# Tuning a minibinder against a PadR domain

The target is a transcription regulator PadR N-terminal domain-containing protein from Actinomycetes.

Target sequence: MTAMREPTFLVLTALADGPLHGYGVIQEVSALSQGETVLGAGTLYGALDRLAERGLVAVDREEAVDGRLRRYYRLTDDGAAALAAEVARLRRNASAAEARLRRRPGPAFGATSGATA

Starting binder, 63 residues: SEELEKEEKELLEEIAEVRKKYEAARKKAEENNSPEIRKELRDLPLERAMLMDMLDDVRRRMQ

This is the structural model for those sequences.
Amino acid sequence: MTAMREPTFLVLTALADGPLHGYGVIQEVSALSQGETVLGAGTLYGALDRLAERGLVAVDREEAVDGRLRRYYRLTDDGAAALAAEVARLRRNASAAEARLRRRPGPAFGATSGATA
Amino acid sequence: SEELEKEEKELLEEIAEVRKKYEAARKKAEENNSPEIRKELRDLPLERAMLMDMLDDVRRRMQ
Repeated sequence: MTAMREPTFLVLTALADGPLHGYGVIQEVSALSQGETVLGAGTLYGALDRLAERGLVAVDREEAVDGRLRRYYRLTDDGAAALAAEVARLRRNASAAEARLRRRPGPAFGATSGATA
Repeated sequence: SEELEKEEKELLEEIAEVRKKYEAARKKAEENNSPEIRKELRDLPLERAMLMDMLDDVRRRMQ
């Protein structure tokens, strides 16, 4: 896997500062993406299962709340390392793009950026 | 609101689909209880629980 898919990035980010149960992850992914990414329950469960098989997340605990089983997931050390590596990659790409945009010629008639009238 | 009623209906349909998958997996397990089928039987209740949490939240907001 060369680059982390955005839903995976958001799921790992949601778990970065503490365990969450499934619906908690759905809510945090929506909040982190400003509503642009809203995962269905089946899609999220499949993603969590695949991440657990890869050792990037793990089951933190299970508990019963009002007779309903809730499984809490946590970010593992390997998951945190994968997330940090993706953050570094995104920062390098963002910096390169910003540098190129600053050097970009102005709109249609050659005006420079920021000074375009 | 109309949007919340649509969300409730969609969640109820998803819960019904998970129930159908669970019953199908139970039937398959009677014939051949493979590790894959046993995993599905453990996992579908968790998906249902997530859907029930979502449904509870929608219903609370509808009041």

All structures and outcomes here are computed rather than measured, so real binding may differ.

## The middle of the binder's second helix

Q: Would mutating the binder from E to M at position 47 hurt its grip on the target?

A: No, predicted binding holds about steady. E47 rests on target A41 and G42 and hydrogen-bonds to the G42 backbone, whereas M47 lies against target Y45. The trade seems even, and the starting design remains the template, the best design so far.

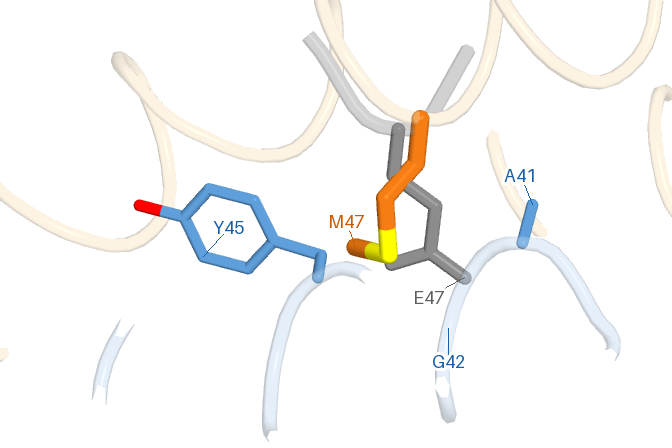
E to M at position 47 near target A41, G42 and Y45, with the old side chain gray, the new one orange and target residues blue. Here and below, any dashes link polar atoms that lie close in one sampled model; the text goes by what most predictions agree on, which may be fewer bonds.

Q: Is binding lost with L to R at position 46?

A: Yes, predicted binding falls sharply, and no reliable pose emerges. L46 sits against target Y45, L69 and R71. In this template, a positive charge may be hard to fit beside the target's arginine. L46 stays.

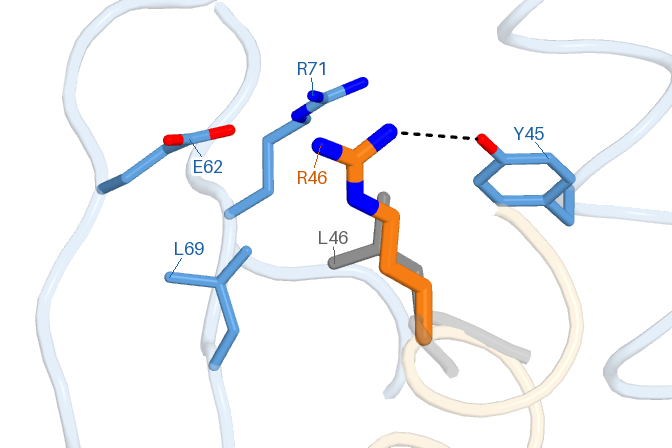
L to R at position 46, with target Y45, L69 and R71.

Q: Does the variant with M to Q at position 50 and M to V at position 52 lose affinity?

A: Yes, much of the predicted affinity goes, and the binder's placement becomes uncertain. M50 covers target G22, A41 and Y45, and M52 leans on target R68. Polar glutamine or short valine could spoil that packing, but their effects can't be separated. Neither is kept.

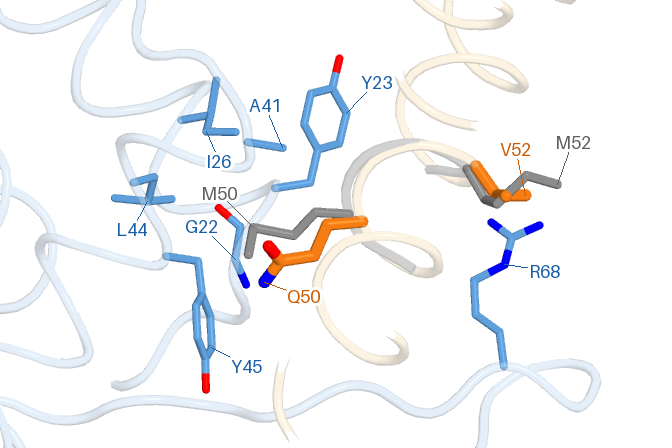
M to Q at position 50 and M to V at position 52, laid onto the earlier pose near target G22, A41, Y45 and R68.

Q: Statement: L to I at position 46 with L to V at position 51 would impair recognition of the target. True?

A: Not true; predicted recognition improves. I46 keeps target L69 and R71 but leaves Y45, and V51 only grazes target A41, where L51 packed. Binder K39 gains a hydrogen bond to target Y45, and binder D43 a salt bridge with target R71. The more compact pair may let these neighbors approach. This variant becomes the template.

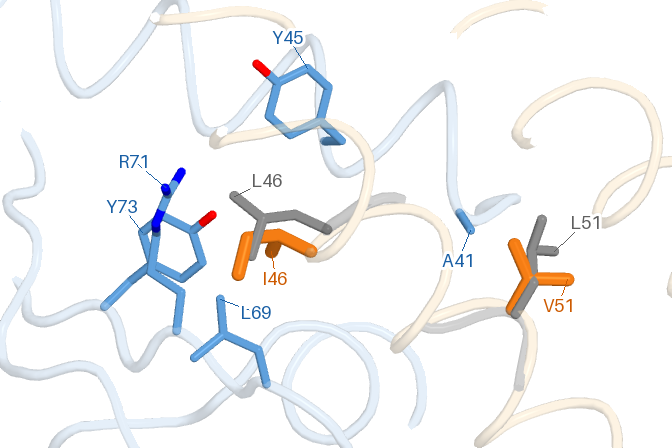
L to I at position 46 and L to V at position 51, with target A41, Y45, L69 and R71.

## Both helices and the surface around target Y23 and Y45

Q: Would L to Y at position 11 hurt the binder's grip?

A: Yes, it is expected to weaken binding. Neither residue at this first-helix position touches the target steadily, and binder M54 even gains contact with target I26. The contacts don't explain the decline, and the template is unchanged.

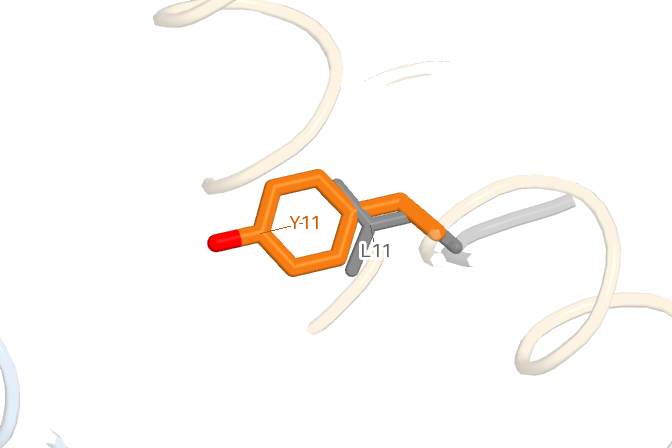
L to Y at position 11, with no target residue near enough to draw.

Q: Is binding lost with A to L at position 49?

A: Yes, modelled binding drops steeply, with no dependable pose. A49, on the second helix, tucks against target R68, where there may be too little room for leucine. Alanine stays.

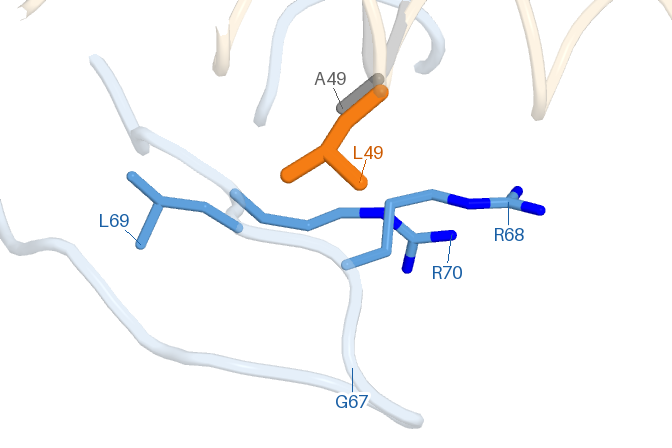
A to L at position 49, laid onto the earlier pose beside target R68, L69 and R70.

Q: Does a variant combining E to Q at position 7, L to Y at position 11, D to S at position 43 and E to M at position 47 lose affinity?

A: No, it gains predicted affinity and becomes the template. The pose shifts and the first helix engages: Q7 packs against and hydrogen-bonds to target Y23, while Y11 touches target Y23 and A41.

S43 makes a backbone hydrogen bond with target Y45, giving up D43's salt bridge with target R71 but also its proximity to the negative target D49. M47 adds target Y45 to its G42 contact, and binder K39 switches from target D49 to E53. No single mutation can take the credit, and Y11, unfavorable alone, seems to depend on its company.

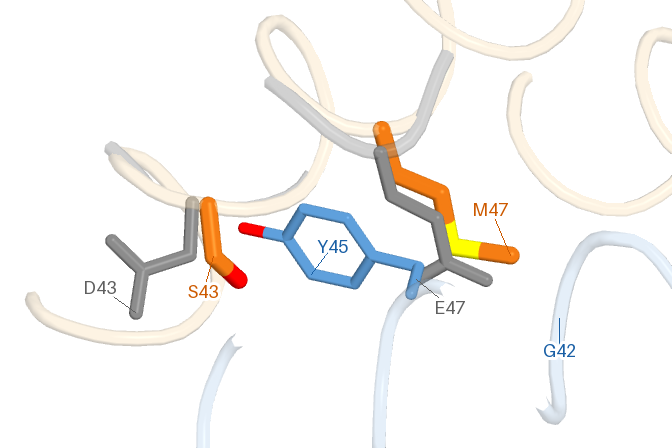
D to S at position 43 and E to M at position 47 near target G42 and Y45, with the old binder laid onto the new pose.

Q: Statement: D to M at position 57 would impair recognition. True?

A: True, predicted recognition suffers badly. D57, late in the second helix, hydrogen-bonds to target H21, touches Y23 and forms a salt bridge with R70. Methionine reaches the same residues without the polar bonds, which probably matter more than packing here. D57 stays.

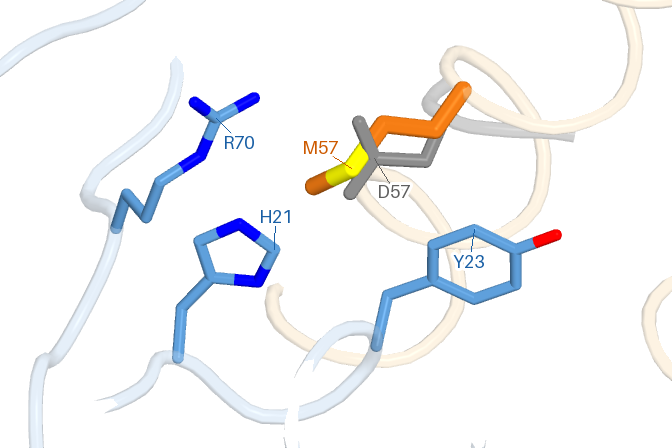
D to M at position 57, with target H21, Y23 and R70.

Q: Would M to L at position 50 hurt the binder's grip?

A: Yes, computed binding is far weaker. M50 lies on target G22 and Y45. L50 keeps G22 but trades Y45 for target Y23, I26 and A41, and the shifted pose takes binder Q7 and Y11 off Y23. Branched leucine may fit less well than flexible methionine, which is retained.

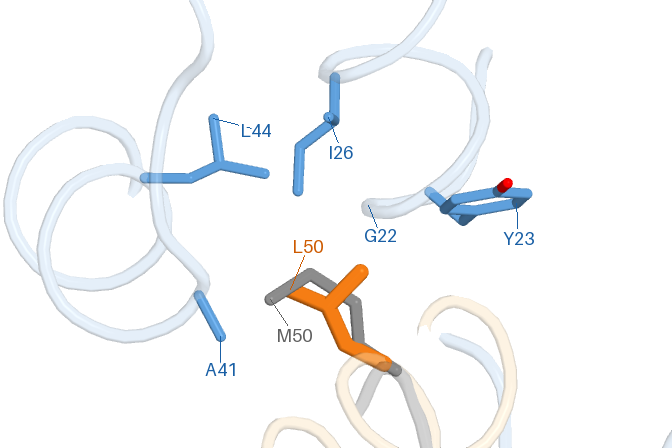
M to L at position 50 near target G22, Y23, I26 and A41, with the old binder laid onto the new pose.

Q: Is binding lost with S to L at position 43 and D to F at position 57?

A: Yes, predicted binding declines heavily. L43 merely packs on target Y45, losing the backbone hydrogen bond. F57 touches target H21, Y23 and R70 without aspartate's polar bonds, much as methionine did. Either mutation could contribute, and both are dropped.

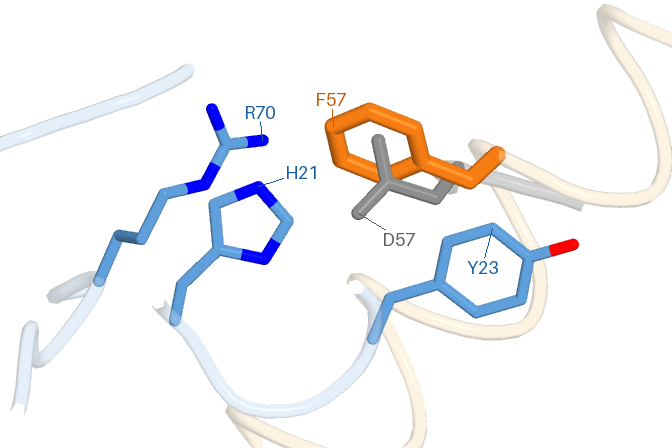
D to F at position 57, with target H21, Y23 and R70.

Q: Does the variant with V to L at position 58 lose affinity?

A: Yes, predicted affinity is lower. V58 touches target Y23, but L58 finds no steady partner. The pose moves and binder Q7 and Y11 also leave Y23, suggesting that the larger side chain disturbs the cluster around that ring. Valine stays.

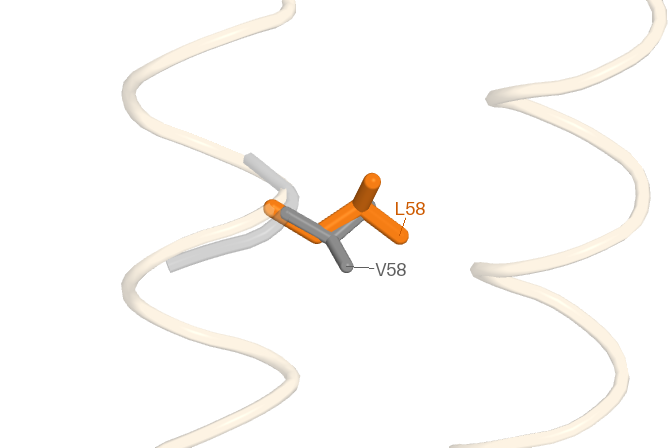
V to L at position 58, with the old binder laid onto the new pose and no target residue in range.

## The surfaces around target A41, Y45 and R68

Q: Statement: V to L at position 51 with D to E at position 56 would impair recognition. True?

A: True, predicted recognition is greatly impaired, and the pose is unresolved. V51 packs on target A41, and D56 forms a salt bridge with target R68. Both mutations add length while preserving chemistry, so fit may be the problem at either site. Neither is kept.

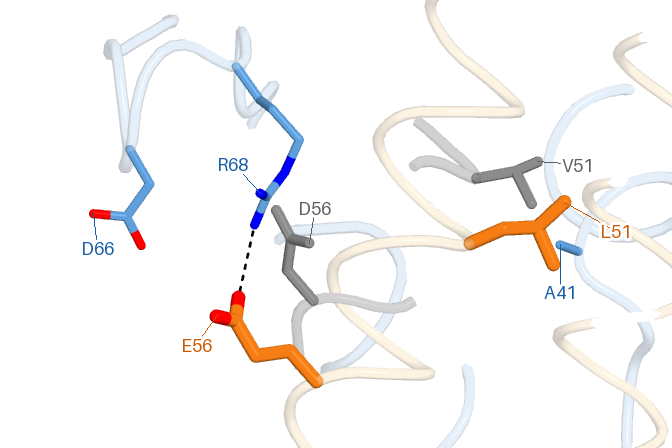
D to E at position 56 and V to L at position 51, with target A41, D66 and R68.

Q: Would Q to E at position 7, E to K at position 40, P to V at position 45 and I to R at position 46 together hurt the binder's grip?

A: Yes, modelled binding weakens greatly. E7 still hydrogen-bonds to target Y23 but stops packing on it. R46 keeps target Y45 but replaces packing on target R71 with a nearby like charge, and binder S43 loses its hydrogen bond. Binder positions 40 and 45 make no steady target contact before or after. The cause can't be assigned, and the template stands.

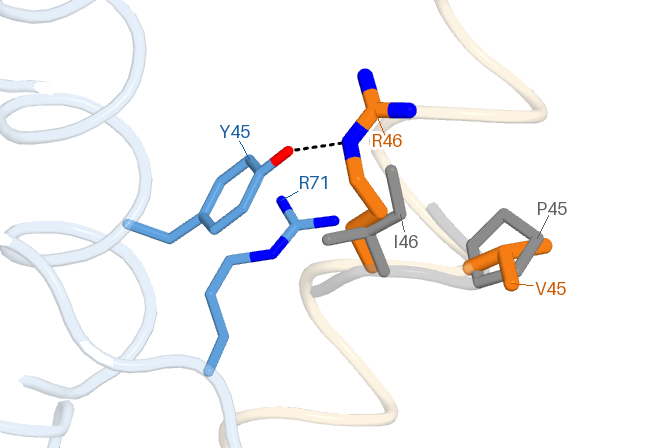
I to R at position 46 and P to V at position 45, with target Y45 and R71.

Q: Is binding lost with M to E at position 52?

A: Yes, predicted binding declines sharply. E52 keeps methionine's contact with target R68 and adds a salt bridge, but the pose shifts and binder Q7 and Y11 leave target Y23. The new charge pair may pull the binder away from a better arrangement. M52 stays.

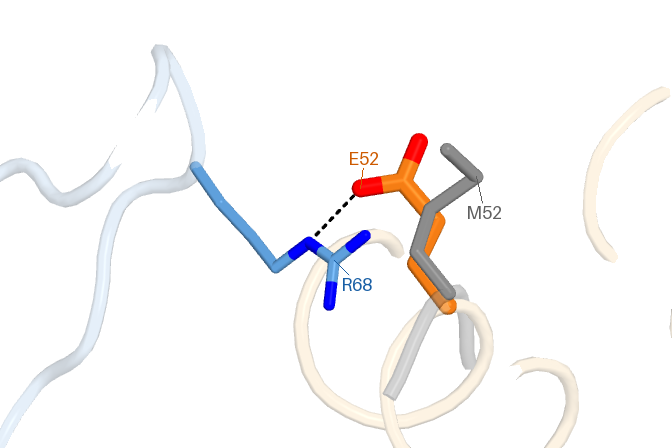
M to E at position 52 beside target R68, with the old binder laid onto the new pose.

Q: Does the variant with M to Q at position 47 lose affinity?

A: No, predicted affinity rises, and this becomes the template. M47 touches target G42 and Y45, while Q47 keeps only Y45. A neutral polar side chain may suit this spot, though the contacts don't account for the gain.

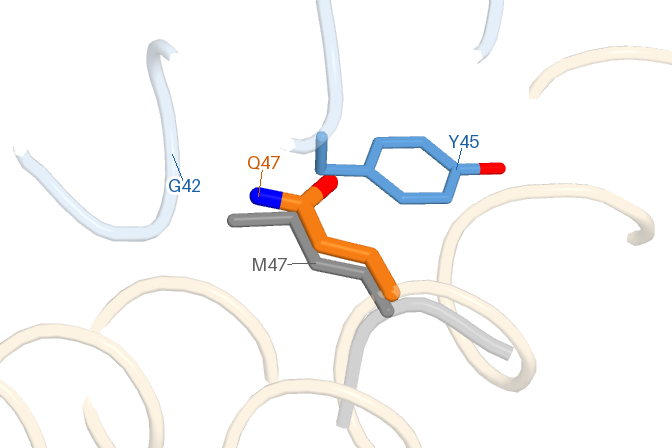
M to Q at position 47, with target G42 and Y45.

## Target Y23 and the nearby arginines

Q: Statement: L to Y at position 4 with Y to L at position 11 would impair recognition. True?

A: True, predicted recognition is far poorer. Binder position 4 only brushes target Y23 either way. L11 loses the tyrosine's hold on Y23 and scarcely reaches target A41, and binder E10 loses its hydrogen bond to the A41 backbone. This points toward position 11 without isolating it. Both mutations are dropped.

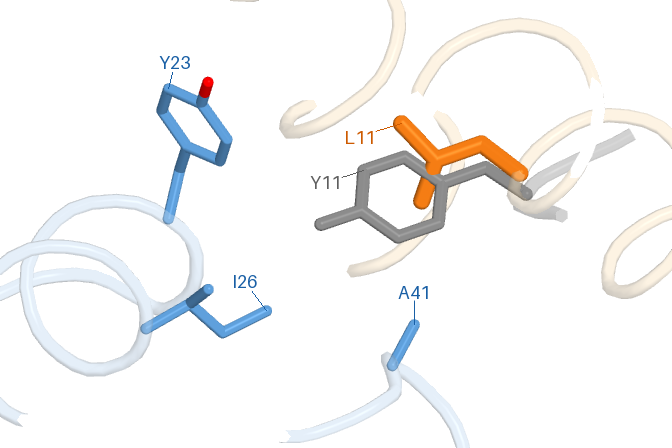
Y to L at position 11, with target Y23, I26 and A41.

Q: Would Q to M at position 47 with D to T at position 57 hurt the binder's grip?

A: Yes, binding is expected to weaken. M47 regains target G42 but undoes the previous improvement. T57 keeps target Y23 and hydrogen-bonds to R70, yet loses the salt bridge and the bond to target H21. Threonine's own cost is unclear, and the template stands.

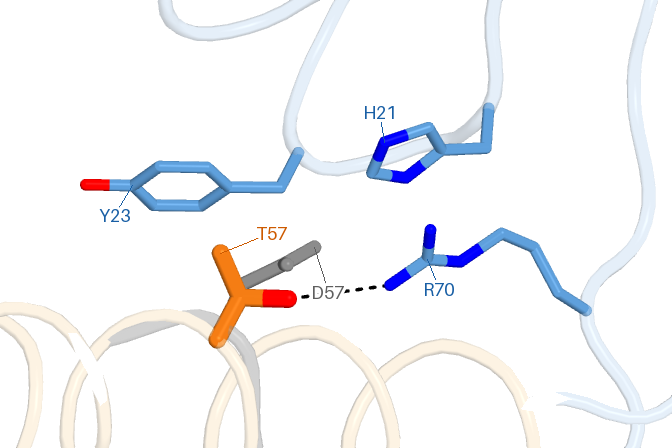
D to T at position 57, with target H21, Y23 and R70.

Q: Is binding lost with I to R at position 46?

A: No, predicted binding is roughly preserved. I46 packs on target R71, whereas R46 lies on target Y45, perhaps offsetting the like charge of R71. Arginine was very costly in the starting design, so its effect seems to depend on the surrounding binder. With no clear gain, I46 stays.

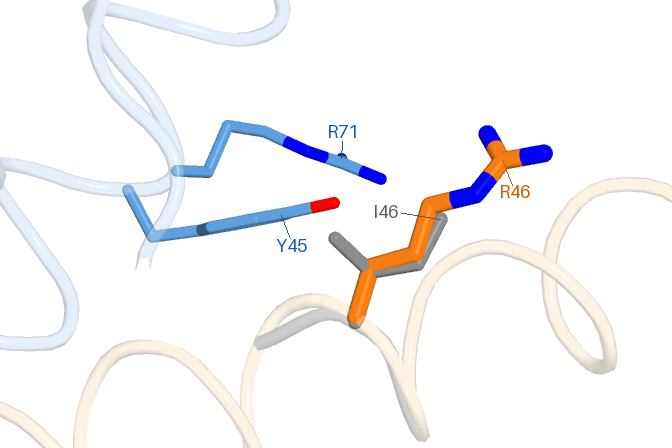
I to R at position 46, with target Y45 and R71.

Q: Does the variant with D to Q at position 56 and V to M at position 58 lose affinity?

A: Yes, predicted affinity falls steeply, leaving no trustworthy pose. Q56 lacks the charge that paired with target R68, and M58 enlarges the side chain beside target Y23. Either could be responsible, and neither is kept.

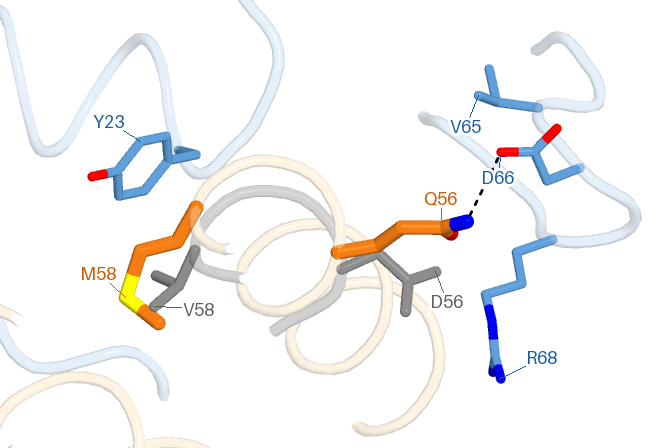
D to Q at position 56 and V to M at position 58, with target Y23, D66 and R68.

## The whole interface

The best design carries Q7, Y11, S43, I46, Q47 and V51. It is predicted to bind far better than the starting design, with a confidently modelled interface.

Final sequence: SEELEKQEKEYLEEIAEVRKKYEAARKKAEENNSPEIRKELRSLPIQRAMVMDMLDDVRRRMQ

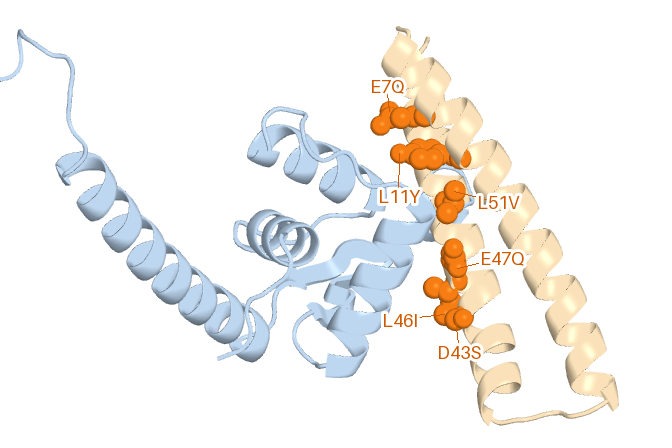
The final complex, with the target pale blue, the binder pale orange and side chains that differ from the start as orange spheres.

The predictions favor a nonpolar core, with binder M50 over target G22, L44 and Y45, M54 over G22, Y23, I26 and A41, and compact V51 on A41. Around target Y23, they favor binder Q7, aromatic Y11 and small V58. Near target Y45 they favor small polar S43 and neutral Q47, with I46 against target R71.

Charged residues complete the modelled interface: binder D53 and D57 pair with target R70, D56 with target R68, and K39 with target E53. D57 also hydrogen-bonds to target H21.

The predictions argue against leucine at binder positions 49, 50 and 58, a hydrophobic residue at 57, and glutamate at 52. Above all, they favor keeping both helices against target Y23, since variants that gain contacts elsewhere while losing that arrangement fare worse.